The target is a DUF3903 domain-containing protein from Bacillus.

Target sequence: MIHRYEIEFSIMYGGKVTNLQSTIIPASSLEEANEKLQSEVKRRLGTCRVKIDTASLCSSEDGRYIIEPK

Starting antibody Fv, with heavy (HC) and light (LC) chains each numbered sequentially: VH: QVQLVQSGAEVKKPGASVKVSCKASGYNFTLFNIHWVRQAPGQGLEWMGRINPNFDDTKYAPRLQDRVTMTRDTSTSTVYMELSSLRSEDTAVYYCASLLIPSDYWGQGTTVTVSS VL: DVVMTQSPLSLPVTLGQPASISCKSSQSLLGSNGKNYLNWFQQRPGQSPRRLIYQASNRAPGVPDRFSGSGSGTDFTLKISRVEAEDVGVYYCLQRFNGSYLFGQGTRLEIK

Structure prediction before any mutation:
């Protein structure tokens, strides 16, 4: 039900694009993980856009699946 | 606003342990890693490790991995760094940090003094 | 083991003049995606560190354009085109690889 999503992303802020950075987000779907990430980054920075580069579903401690972002 | 507030200064003897706390507020505590960095007097910065608070997922600097433990308490939005078998060279200011480009936030630092 | 080496360790500079700081890694910081995982941080006296440069050459928001970063692989440079009084402090390179971080030993910049 709750999965681990390791997300690599960049942020468009102030006309610039940040480096790729990553975090692990608990969610029931990639859509929910994306919504959590977008909401929190926007809360910290205000006007910005988060671009997801890759997302991985961690189904085991060392197992990962690549999920194409929408 | 995002804040990281650390516990107060500590004085310890060699061989003891120290546990420094870092309380987060102003954001979803479980979404991002918290890093620990220390700085000995007159010396540079040393990365100690990081914790992802949601999964209790940790990664430690190889030089410290036998002595450092990072934990969290999600009910109080607090992470902890414990360093055991203290030596005089562990005398330093210890910082916690949320490193999310471009919104990096640092705690105020905690001085730990190890002296006989 | 991986080693980060900065030079010089002490850098006295006349106000208004350029400054240049080198960082060398014993291991290539060039990722498989063609990006260098190298950052520069500034620590002013009595303050927590602040990010200046990420991905070797990109300025963090709010960082003046007199700061620039360059380099690839193992050799990186931070430049300040015209040093101002507020630039006094210690500058660190920071590498990120395999989820770990390692700081250079720092370069102390002072106005002479």
């Amino acid at each position: 039900m709750i999965h681990r999503y390791e997300i690599e992303f960049s942020i468009m802020y102030g006309g610039k694009v940040t480096n790729l950075q990553s975090t692990i987000i608990p969610a029931s779907s990639l859509e929910e993980a994306n919504e959590k990430l977008q909401s929190e980054v926007k809360r910290r920075l205000g006007t910005c856009r988060v671009k997801i580069d890759t997302a991985s579903l961690c189904s085991s401690e060392d197992g990962r699946y690549i999920i194409e972002p929408k | 606003q995002v804040q990281l507030v650390q516990s107060g200064a500590e004085v310890k003897k060699p061989g003891a342990s120290v546990k420094v706390s870092c309380k987060a507020s102003g954001y979803n505590f479980t979404l991002f890693n918290i890093h620990w960095v220390r700085q000995a007097p007159g010396q540079g910065l040393e990365w100690m490790g990081r914790i992802n608070p949601n999964f209790d997922d940790t990664k430690y600097a190889p030089r410290l991995q036998d002595r450092v433990t990072m934990t969290r308490d999600t009910s109080t939005s607090t992470v902890y760094m414990e360093l055991s078998s203290l030596r005089s060279e562990d005398t330093a200011v210890y910082y916690c940090a949320s490193l999310l480009i471009p919104s990096d936030y640092w705690g105020q630092g905690t001085t730990v003094t190890v002296s006989s | 083991d991986v080693v980060m080496t900065q030079s010089p360790l002490s850098l006295p500079v006349t106000l208004g003049q350029p400054a240049s700081i080198s960082c060398k890694s014993s291991q290539s910081l060039l990722g498989s995606n063609g990006k260098n995982y190298l950052n520069w941080f500034q620590q002013r006296p009595g303050q927590s560190p602040r990010r200046l440069i990420y991905q070797a050459s990109n300025r963090a928001p709010g960082v003046p354009d007199r700061f620039s970063g360059s380099g690839s692989g193992t050799d990186f440079t931070l430049k300040i085109s015209r040093v101002e009084a507020e630039d006094v402090g210690v500058y660190y390179c920071l590498q990120r690889f395999n989820g770990s971080y390692l700081f250079g030993q720092g370069t102390r910049l002072e106005i002479k």

All structures and binding changes here are computed predictions, not laboratory observations.

## Round 1: HC L100I

The starting design has no reliable pose, so the partners of HC Leu100 in CDR-H3 are unknown. What does L100I do? Predicted binding is essentially unchanged. Rearranging this greasy side chain leaves the pose unresolved, and the start remains the running best.

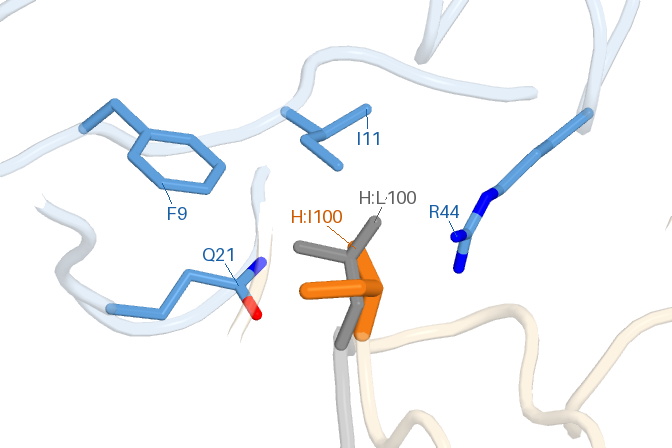
HC L100I near target Phe9, Ile11, Gln21 and Arg44, with the old side chain gray, the new one orange and target residues blue. These views use one predicted model apiece and draw its polar contacts as dashes; the text follows the consensus of the predictions, so the two can differ.

## Round 2: HC N54R

HC Asn54 in CDR-H2 also has no assignable contacts. How does N54R, adding length and positive charge, fare? It comes out behind in the prediction and is dropped. No dependable pose emerges to explain why.

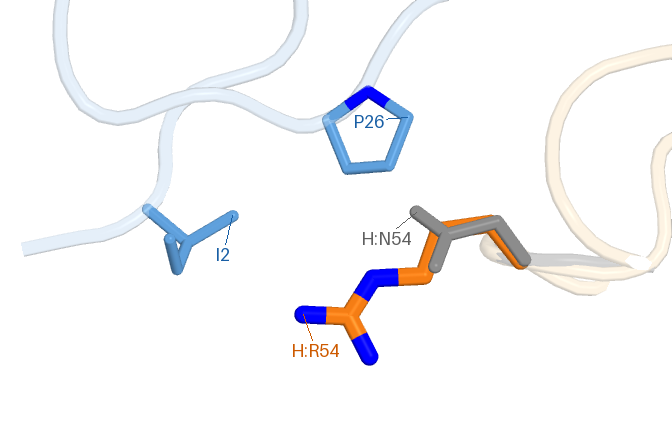
HC N54R near target Ile2 and Pro26.

## Round 3: LC K35R

What about K35R at LC Lys35, a CDR-L1 residue whose partners are likewise unknown? This mutation is predicted to stabilize the complex, giving a new running best with a credible pose. LC Arg35 rests against Val17 in a target loop. The charge is unchanged, so arginine's longer reach and flat tip may be what helps.

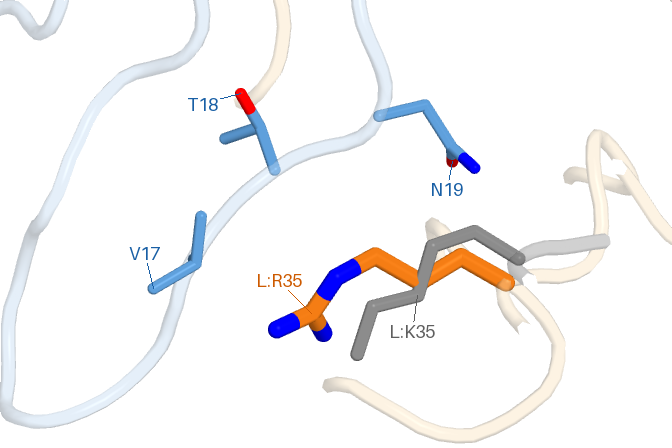
LC K35R near target Val17, Thr18 and Asn19, with the old binder laid onto the new pose.

## Round 4: HC F55V and Y105F

HC Phe55 in CDR-H2 covers target Arg4, Ile24, Ile25 and Pro26, while HC Tyr105 in CDR-H3 grazes target Arg44. What happens with F55V and Y105F together? The prediction hardly moves, and neither is kept. Valine retains only Arg4 and Ile24, while phenylalanine settles against Arg44. A smaller hydrophobic group may suffice at 55, or the changes may offset each other.

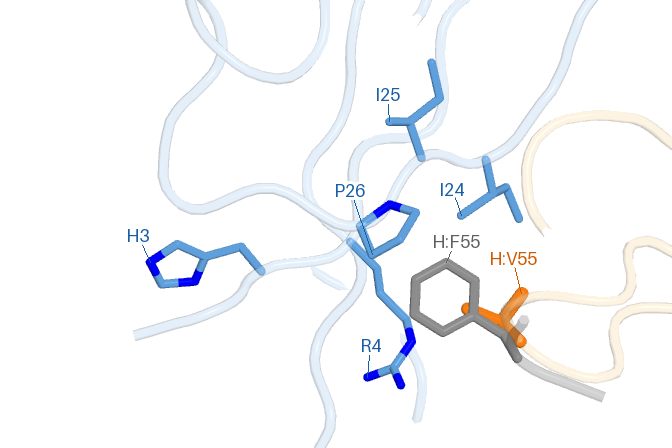
HC F55V near target Arg4, Ile24, Ile25 and Pro26.

## Round 5: HC N54D

In the running best, HC Asn54 lies against target Pro26. How does N54D, similar in shape but negative, compare? It is predicted to weaken binding and is set aside. The pose becomes uncertain, so the contacts offer no explanation.

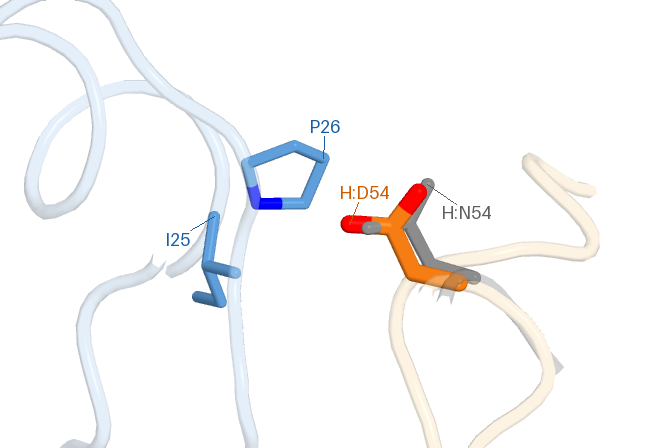
HC N54D near target Ile25 and Pro26, with the variant laid onto the earlier design's pose.

## Round 6: HC F55D

What if F55D puts an acid where HC Phe55 meets target Arg4, Ile24, Ile25 and Pro26? The mutation is predicted to destabilize the complex severely and is discarded. No reliable pose remains. Despite the nearby arginine, these strand residues form a largely nonpolar patch, which probably suits valine or phenylalanine better than a short, charged group.

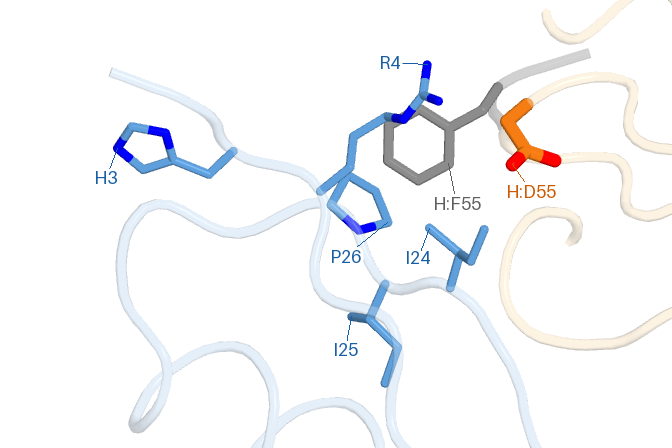
HC F55D near target Arg4, Ile24, Ile25 and Pro26.

## Round 7: HC N28I and F55W

HC Asn28 in CDR-H1 only brushes target Glu40 and Arg43, and HC Phe55 covers the patch around target Ile24. What do N28I and F55W do together? The pair comes out behind in the prediction, without a trustworthy pose, and is dropped. Tryptophan may be too bulky, or isoleucine may suit its charged neighbors poorly; this round cannot separate the two.

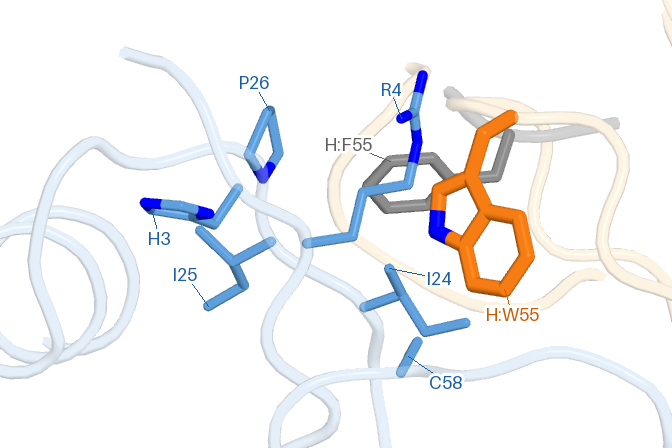
HC F55W near target Arg4, Ile24, Ile25, Pro26 and Cys58.

## Round 8: HC F32R

HC Phe32 in CDR-H1 touches Thr23 on a target strand and Leu37, Glu40 and Arg44 on a target helix. What follows from F32R? Binding is predicted to weaken sharply, so phenylalanine stays. The pose is no longer clear. Arginine could in principle pair with Glu40, but probably cannot replace a ring fitted between strand and helix.

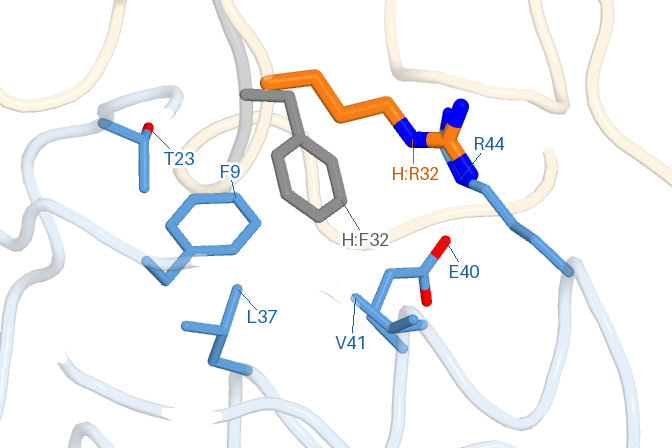
HC F32R near target Thr23, Leu37, Glu40 and Arg44, with the variant laid onto the earlier design's pose.

## Round 9: HC F32S and LC P61F

HC Phe32 sits among target Thr23, Leu37, Glu40 and Arg44, and LC Pro61 in CDR-L2 meets target Tyr13. How do HC F32S and LC P61F fare together? They are predicted to impair binding greatly, leave no dependable pose and are discarded. Losing the ring at 32 would fit the previous round, though the LC mutation may contribute.

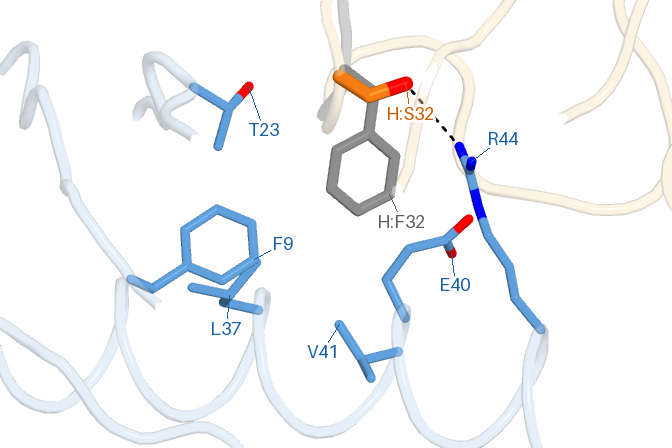
HC F32S near target Thr23, Leu37, Glu40 and Arg44.

## Round 10: HC G26E and D57F

HC Gly26 in CDR-H1 hydrogen-bonds through its backbone to target Arg43, and HC Asp57 in CDR-H2 contacts target Ile24. What do G26E and D57F bring? The prediction is about level, and the running best stands. Glutamate forms a salt bridge with Arg43, but phenylalanine only skims Ile24, and HC Asn52 loses its hydrogen bond to that residue's backbone. Gains and losses may cancel.

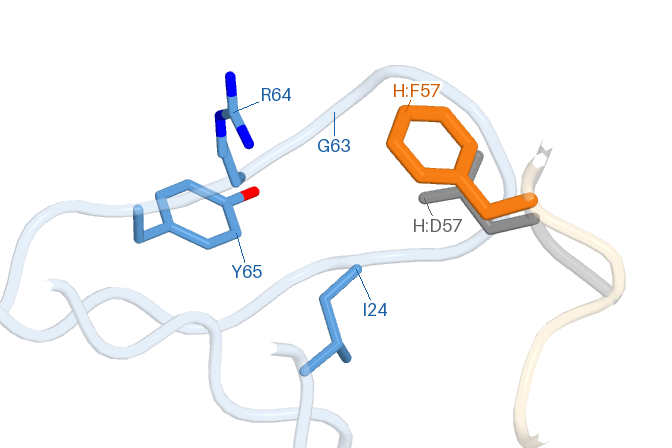
HC D57F near target Ile24, Gly63, Arg64 and Tyr65.

## Round 11: HC Y27F

HC Tyr27 in CDR-H1 leans on target Glu40 and Arg44. What happens when Y27F removes its hydroxyl? Predicted binding stays much the same, and the mutation is not kept. Phenylalanine only grazes Glu40, Arg43 and Arg44, suggesting that close contact here contributes little.

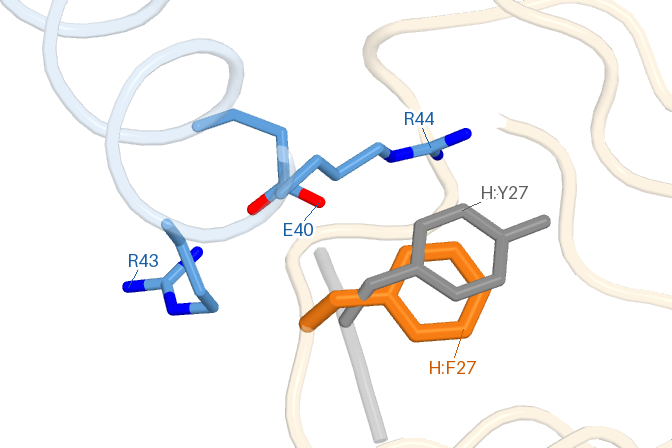
HC Y27F near target Glu40, Arg43 and Arg44.

## Round 12: HC I101E

HC Ile101 in CDR-H3 touches target Thr18 and Gln21, and its backbone hydrogen-bonds to Gln21. How does I101E compare? It is predicted to strengthen binding greatly and joins the running best.

Glutamate keeps the Thr18 contact and the backbone bond. Elsewhere, LC Arg35 gains a hydrogen bond to target Ser10 and contact with Asn19, while some HC packing on target Ile24 and Pro26 disappears. The polar surroundings plausibly favor glutamate over isoleucine, though the contacts alone do not explain so large a gain.

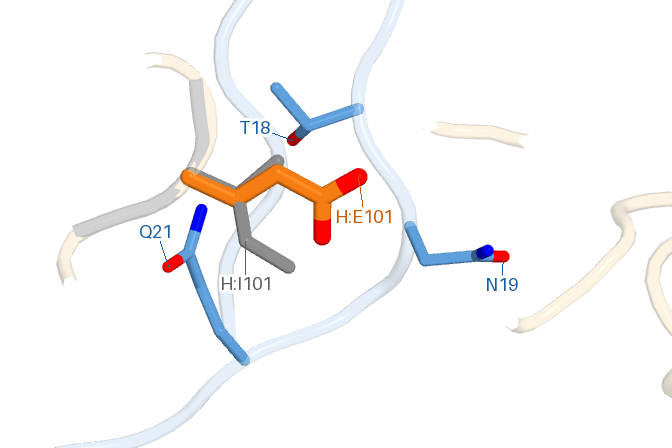
HC I101E near target Thr18, Asn19 and Gln21.

## Round 13: HC N54D and L100Y

HC Asn54 touches target Pro26, and HC Leu100 contacts target Phe9, Ile11 and Arg44. What do N54D and L100Y do in combination? They come out ahead in the prediction, and both are carried forward.

Aspartate keeps Pro26 and forms a salt bridge with target Arg4. Tyrosine lies against target Phe9, Gln21 and Thr23 and hydrogen-bonds to the backbone of Ser22; its ring and hydroxyl seem suited to this partly polar site. Neither earns sole credit, and since N54D alone fell behind in round 5, its effect appears to depend on the surrounding design.

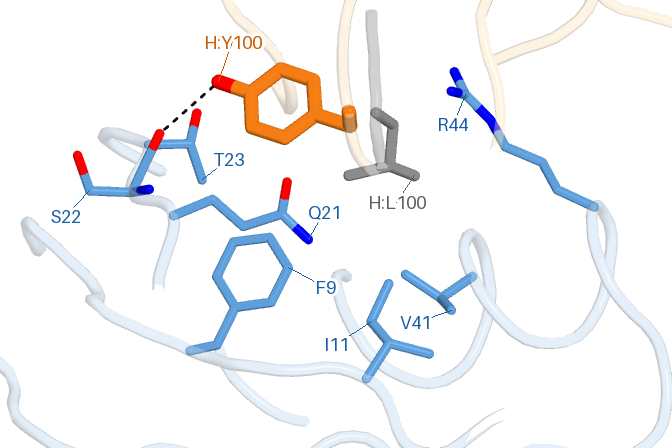
HC L100Y near target Phe9, Ile11, Gln21, Ser22, Thr23 and Arg44.

## Round 14: LC F97L

LC Phe97 in CDR-L3 has no persistent target contact. Does F97L change anything? Predicted binding barely shifts, and phenylalanine stays. Leucine makes no lasting contact either, which likely explains the indifference.

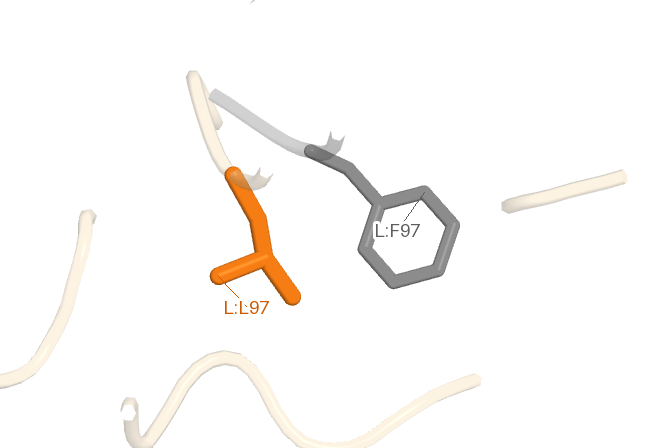
LC F97L, with no target residue close enough to draw.

## Round 15: HC D54P and LC P61L

HC Asp54 pairs with target Arg4 and touches Pro26, while LC Pro61 meets target Tyr13. What comes of HC D54P and LC P61L? Together they are predicted to impair binding, and both are dropped. The Pro26 and Tyr13 contacts survive, but proline cannot form the salt bridge, and HC Asp57 pairs with Arg4 instead. HC Tyr100 also loses target Thr23. Either mutation could be responsible, perhaps by altering loop shape.

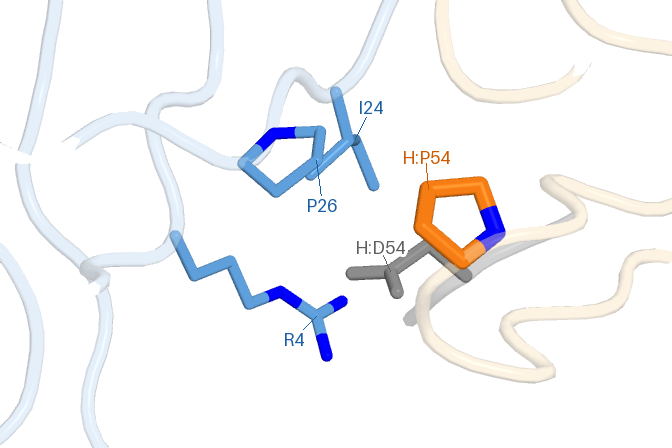
HC D54P near target Arg4, Ile24 and Pro26.

## What this target wants

The overall best carries LC K35R and HC N54D, L100Y and I101E. It comes out far ahead of the start in the prediction, with a confidently modelled interface.

Final sequences: VH: QVQLVQSGAEVKKPGASVKVSCKASGYNFTLFNIHWVRQAPGQGLEWMGRINPDFDDTKYAPRLQDRVTMTRDTSTSTVYMELSSLRSEDTAVYYCASLYEPSDYWGQGTTVTVSS VL: DVVMTQSPLSLPVTLGQPASISCKSSQSLLGSNGRNYLNWFQQRPGQSPRRLIYQASNRAPGVPDRFSGSGSGTDFTLKISRVEAEDVGVYYCLQRFNGSYLFGQGTRLEIK

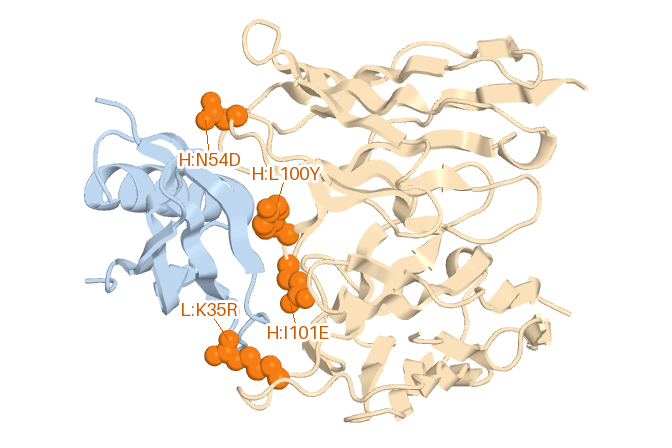
The final complex, with the target pale blue, the binder pale orange and side chains that differ from the start as orange spheres.

The predictions favor hydrophobic anchors beside polar contacts. Phenylalanine suits HC 32, against the target helix at Leu37, Glu40 and Arg44, and a moderately sized hydrophobic residue suits HC 55, over target Arg4 and Ile24. Tyrosine at HC 100, bonding to the target's Ser22 backbone, is favored together with aspartate at HC 54, facing Arg4.

Along the target loop from Val17 to Asn19, the predictions favor glutamate at HC 101 and arginine at LC 35. LC Asn33, Tyr37, Gln55 and Asn58 add hydrogen bonds there, though they remain untested.

The predictions most strongly discourage replacing the ring at HC 32 or putting an acid at HC 55. Arginine at HC 54 also falls behind, and a new salt bridge, as at HC 26, does not guarantee a predicted gain.